Substitutions in a minibinder against a putative regulatory, ligand-binding protein from Geoglobus

The starting design is a 63-residue minibinder that lays its first and third helices against a largely nonpolar, strand-rich surface of a putative regulatory, ligand-binding protein from Geoglobus. All complexes described here are models, and the outcomes are predicted from them rather than measured.

Target sequence: MVRFIGMEGIGTKYELETASGDKIAVIFLLNKRVQLYIQEKSCGKPCSVELTDSEAKRLATVLSGAPVEKEKESIEVDFMGIPDLTVAMHTYTVGKNLAGKTIEELAIRKRTGVNIVAVSRKGHTIISPPPHFIFEEGDMIVVIGDKDQIKKFEEEILGI

Starting design: GPGDLTPAFRYFLERLKEIQEEGDIEALDEAEEAVRESADEMTPQEVFVLLFLIRMVKRELEN

Co-folded model of the target and the binder:
Amino acid sequence: MVRFIGMEGIGTKYELETASGDKIAVIFLLNKRVQLYIQEKSCGKPCSVELTDSEAKRLATVLSGAPVEKEKESIEVDFMGIPDLTVAMHTYTVGKNLAGKTIEELAIRKRTGVNIVAVSRKGHTIISPPPHFIFEEGDMIVVIGDKDQIKKFEEEILGI
Amino acid sequence: GPGDLTPAFRYFLERLKEIQEEGDIEALDEAEEAVRESADEMTPQEVFVLLFLIRMVKRELEN
């Protein structure tokens, strides 16, 4: 059974319980990253990995059993529409426009009201980064703000 | 006010930071339970972000 959970400003979560009673969750983040959680029934703790967009697409191709080169034996894959997204997680990947700059230098909270609550860098989570924290290209930032604050952050800080 | 984080969210964020510094993997399970029990004191986005961060920290500490 597959269960879809929209997460406004964050992403979309899909949950699956296997016939063996194991649980799998997939979280599609707004920054194109994909988190995969697996919890075996006999194990109390889930394992997780994070995939790039391209890695997730390659895994999906393998899981579907329809590699590109098997056209004569192709299996019709029903990419069912995802149920209505209700909640999206507010995450962004740092690009060249922010790389080398600090939170303090950009005055993010003062200018937009947005709070940067965490940064993920190469598998390490920096919770409540200090004002002198320097962004690097590829950082995933996690922010909290209301709709108007997020719009201002995107337009004025990120330029999108 | 604008950009204001709920008091519960600030508490859990600081708690999570402490757990990460101490490397206390078992405390992550307790924190997750506490977040879910306090969900009505936070916004949905705040709850989801905490659960997401708990999982990221847990993966980090298990490696």

In binder helix 1, F9, L13, L16 and K17 together cover target V117, I127 and I144. In helix 3, F48, V49, F52, L53 and M56 meet target M89, A118, M140, V142 and I144. Binder Q20 and E60 hydrogen-bond to the backbone of target T125, and the binder's N-terminal loop lies against target N115. Each variant is made from, and compared with, the best design so far, called the incumbent.

1. P2->H with Q20->F ranks far worse than the starting design, and the variant cannot be placed reliably on the target. Binder P2 only grazes target G113 and Q149, whereas Q20 makes a hydrogen bond to target T125 that phenylalanine cannot. That loss is a plausible cause, but the two substitutions are not separated.

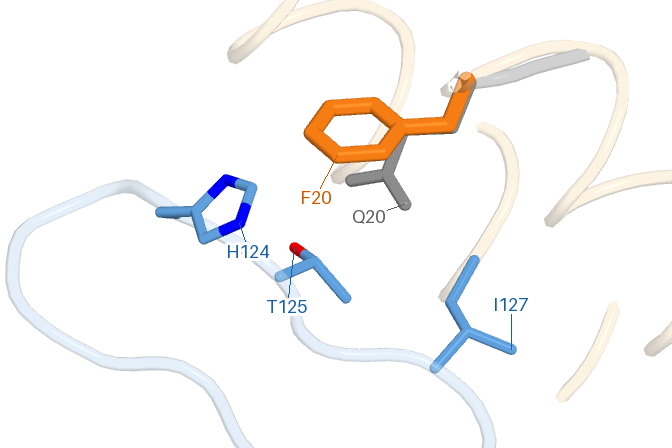
Q20->F overlaid on the incumbent's pose near target H124, T125 and I127, with the old side chain gray, the new one orange and target residues blue. These views use one predicted model apiece and draw its polar contacts as dashes; the discussion ignores those that don't recur across predictions.

2. D4->E with K58->M leaves predicted affinity about the same. The binder's loop residue 4 loses a faint contact with target N115, and position 58 in helix 3 has no consistent partner in either form. The pose shifts, and neither substitution is kept.

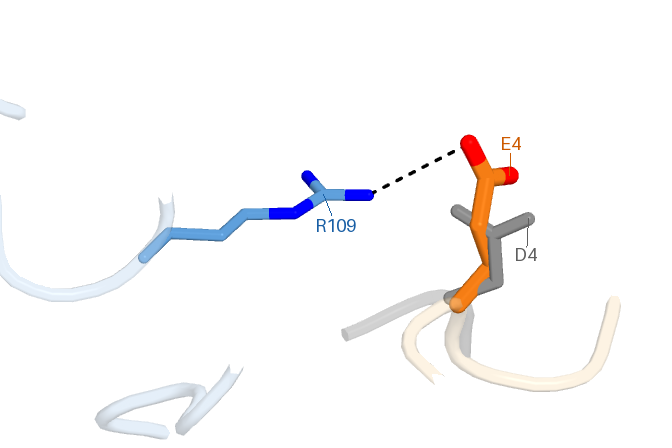
D4->E near target R109.

3. With L13->V and Q20->K, both in helix 1, the modelled interaction gets far weaker, and no dependable pose emerges. Valine has less reach than the leucine lying against target V117 and I127, and lysine may not reproduce glutamine's bond to the target T125 backbone. Either could be responsible.

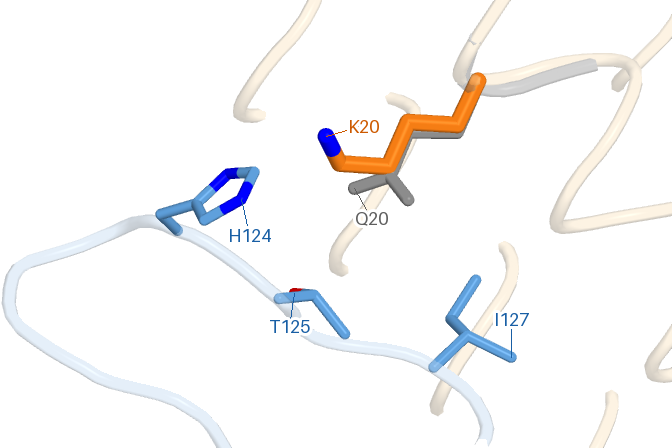
Q20->K overlaid on the incumbent's pose near target H124, T125 and I127.

4. Q45->I decreases predicted affinity. The helix 3 glutamine has no lasting contact, while isoleucine settles against target V87, A88 and M89. However, the binder moves and its L13 loses target V117, suggesting that the new contacts come at the expense of helix 1.

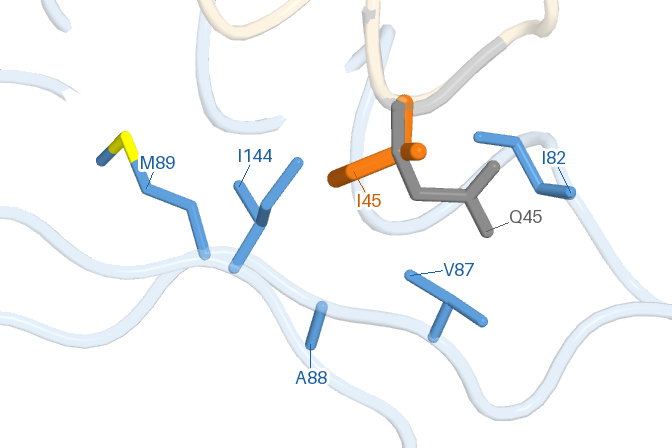
Q45->I among target I82, V87, A88, M89 and I144.

5. E46->Q ranks about level with the incumbent. Both side chains, on helix 3, merely brush target I144, so the charge appears to matter little here. Binder P2 gains contact with target D146 in a shifted pose, but the variant is not adopted.

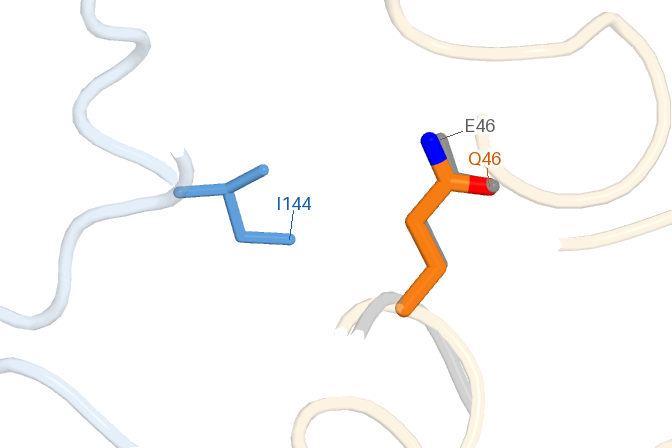
E46->Q beside target I144.

6. Predicted affinity decreases sharply with M56->Y. The helix 3 methionine rests against target M140, whereas the tyrosine variant has no well-defined placement. A rigid ring may fit poorly where a flexible chain can adapt.

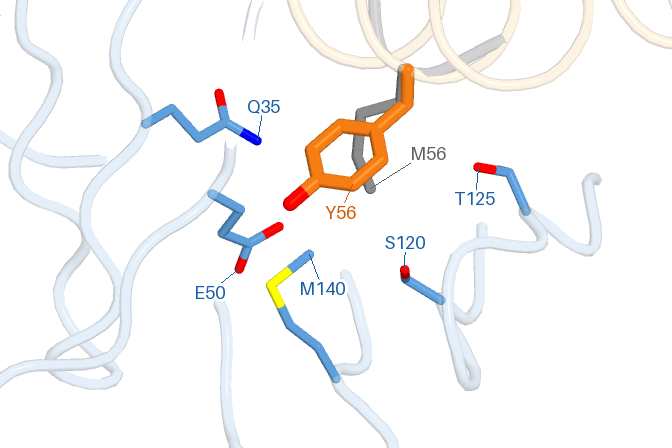
M56->Y overlaid on the incumbent's pose near target S120, T125 and M140.

7. L13->M with E21->A increases predicted affinity, and the pair becomes the incumbent. Binder M13 keeps leucine's partners, target V117 and I127, while position 21, also in helix 1, makes no regular contact before or after. The pose shifts. Methionine may adapt better to this nonpolar patch, or alanine may favor the helix, but neither can be credited alone.

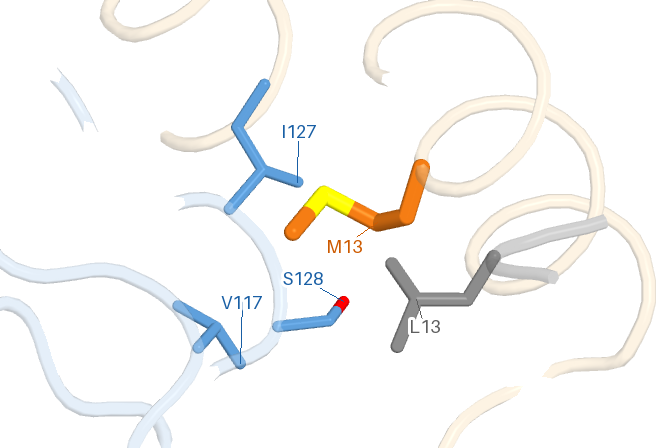
L13->M near target V117, I127 and S128.

8. V49->W ranks far worse than the new incumbent. The helix 3 valine nestles among target M89, V142 and I144, and with tryptophan the binder's position becomes uncertain. The large indole probably cannot fit without pushing the helix away.

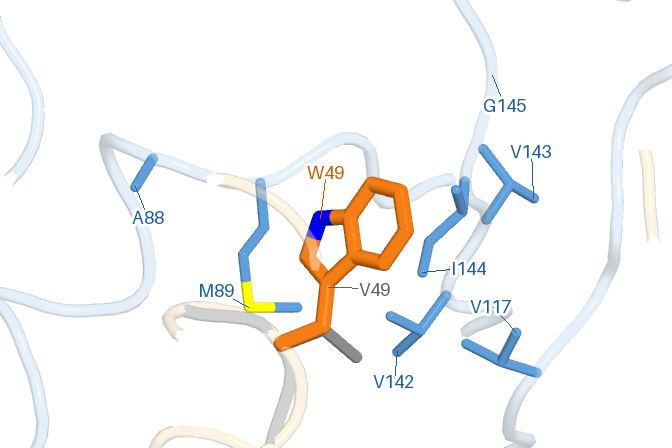
V49->W overlaid on the incumbent's pose among target M89, V117, V142 and I144.

9. The modelled interaction is essentially unchanged by K58->R, which is not retained. Although the pose shifts, arginine, like lysine and methionine before it, finds no stable partner on the target from this helix 3 position.

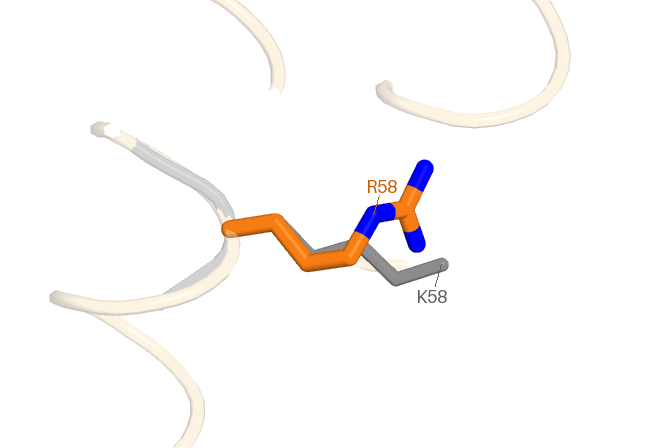
K58->R, with no target residue close enough to be drawn.

10. V49->L with V57->K greatly decreases predicted affinity and leaves the pose unresolved. Leucine may crowd the site formed by target M89, V142 and I144, as inferred for tryptophan. However, lysine also puts a charge where binder V57 skims target T125 and I127, so the harm cannot be assigned to one helix 3 substitution.

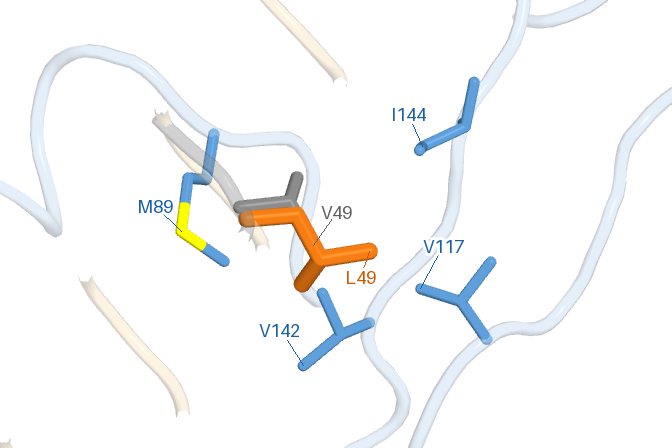
V49->L overlaid on the incumbent's pose among target M89, V117, V142 and I144.

11. G1->S with K17->E ranks about the same, and the incumbent stands. The binder's first residue trades a backbone hydrogen bond to target R109 for a slight touch. Binder E17 lies against target I127 as lysine does, suggesting that this contact relies on the side chain's carbon stem. As the pose moves, binder E60 loses a hydrogen bond to target H124 but gains packing against target G123 and T125.

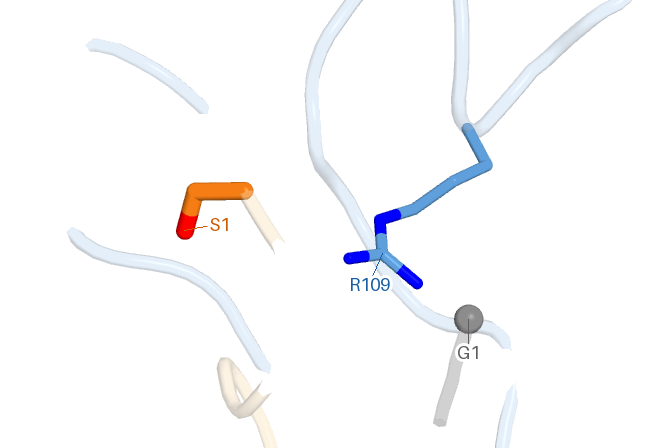
G1->S near target R109.

12. M56->Y, now in the binder carrying M13 and A21, again ranks far worse. This time a shifted pose is obtained, in which tyrosine keeps methionine's marginal contacts with target S120 and T125 and grazes target M140. Binder G3 gains a backbone hydrogen bond to target N115, and binder F48 reaches target V87. These contacts do not explain the loss.

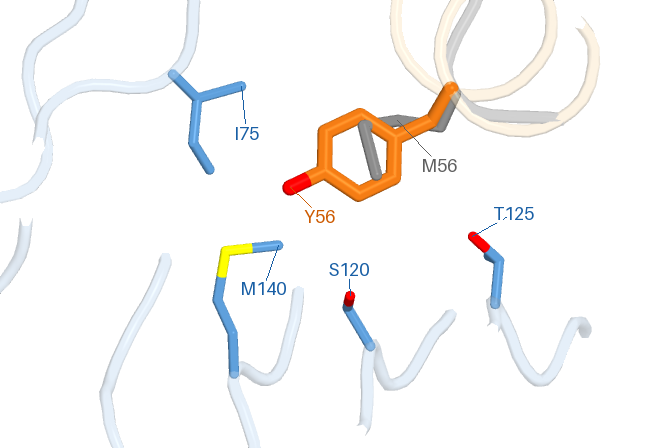
M56->Y near target I75, S120, T125 and M140.

13. M56->F makes the modelled interaction much weaker. Phenylalanine does press against target M140, and binder P44 meets target L85 in an altered pose. Since both aromatic residues fare badly, the ring itself is a likelier problem than tyrosine's hydroxyl.

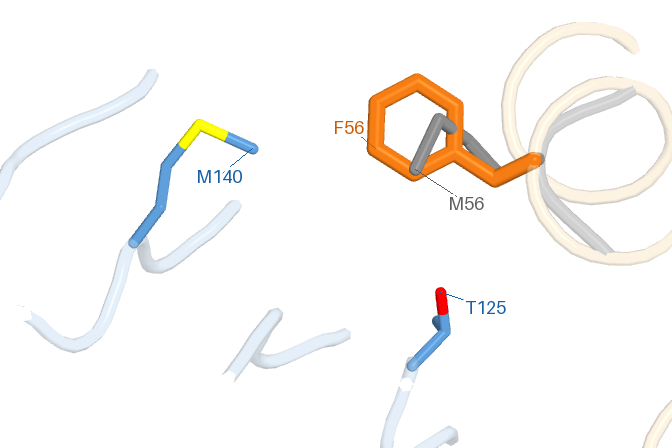
M56->F near target T125 and M140.

14. With F48->N the modelled interaction gets stronger, and the substitution is carried forward. In the incumbent, this helix 3 phenylalanine has only glancing contact with target L85 and M89. Asparagine sits against target loop residues P83 and V87 as the binder repositions. A smaller, polar side chain may suit the backbone of this loop better.

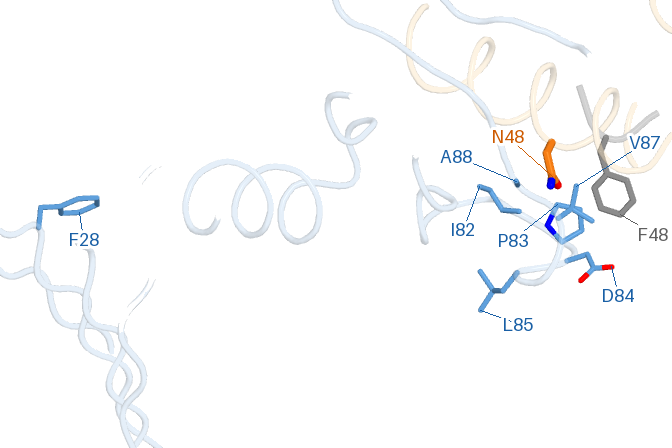
F48->N beside target P83, L85, V87 and their neighbours.

15. M56->L ranks better and joins the incumbent. Leucine only lightly contacts target T125 and M140, as methionine does, and gives up a faint contact with target S120. The gains lie elsewhere, between binder K17 and target I127 and between binder F52 and target V142. A compact aliphatic residue may let both helices seat more closely than methionine or an aromatic ring allows.

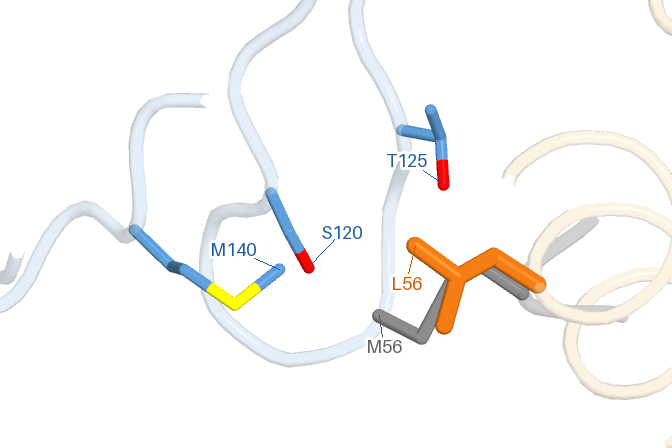
M56->L near target S120, T125 and M140.

16. Predicted affinity decreases with F9->H, so phenylalanine stays. Its ring in helix 1 lies firmly against target V117 and I144, which histidine scarcely reaches. The smaller, more polar ring is probably a poorer match for these nonpolar side chains.

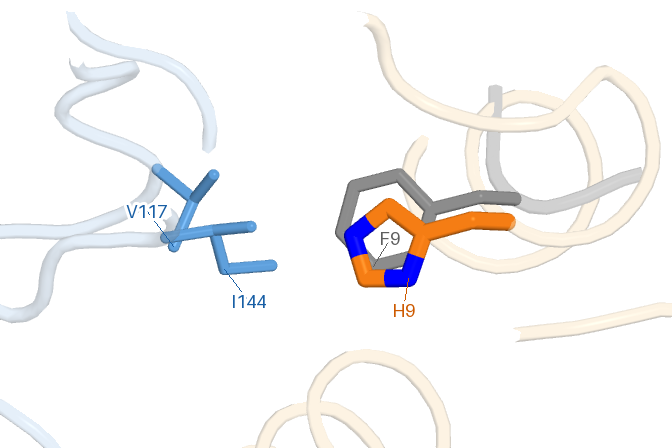
F9->H near target V117 and I144.

The best design overall is variant 15, which carries L13->M, E21->A, F48->N and M56->L. It ranks far better than the starting design, and its interface is predicted with confidence.

Final design: GPGDLTPAFRYFMERLKEIQAEGDIEALDEAEEAVRESADEMTPQEVNVLLFLIRLVKRELEN

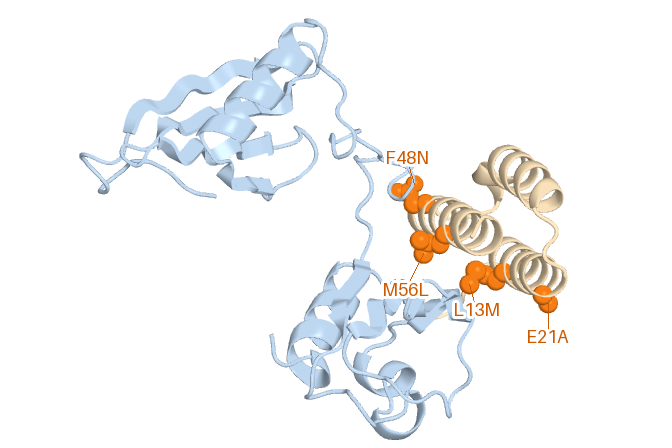
The final complex, with the target pale blue, the binder pale orange and side chains that differ from the start as orange spheres.

The predictions favor a binder that covers the target's nonpolar strands with closely fitted hydrophobic side chains. On helix 1, phenylalanine at position 9 meets target V117 and I144, and methionine at 13, tested only alongside A21, meets target V117 and I127. On helix 3, a small valine at 49 fits among target M89, V142 and I144. Binder L5, L16, F52 and L53 extend this surface, although none is varied. Of the residues tried, leucine is preferred at 56.

Around this core, the models favor polar side chains that reach the target's backbone. In the final complex, binder Q20 and E60 bond to target T125, binder N48 to target V87, binder Q45 to target G145 and binder R55 to target M80. Binder D4 also forms a salt bridge with target R109. Binder positions 17, 46 and 58 appear tolerant of the charge changes tried. The predictions argue against aromatic rings at 56, tryptophan at 49, histidine at 9 and isoleucine at 45. Replacing Q20, or introducing leucine at 49 or lysine at 57, also looks risky, though that evidence comes only from paired substitutions.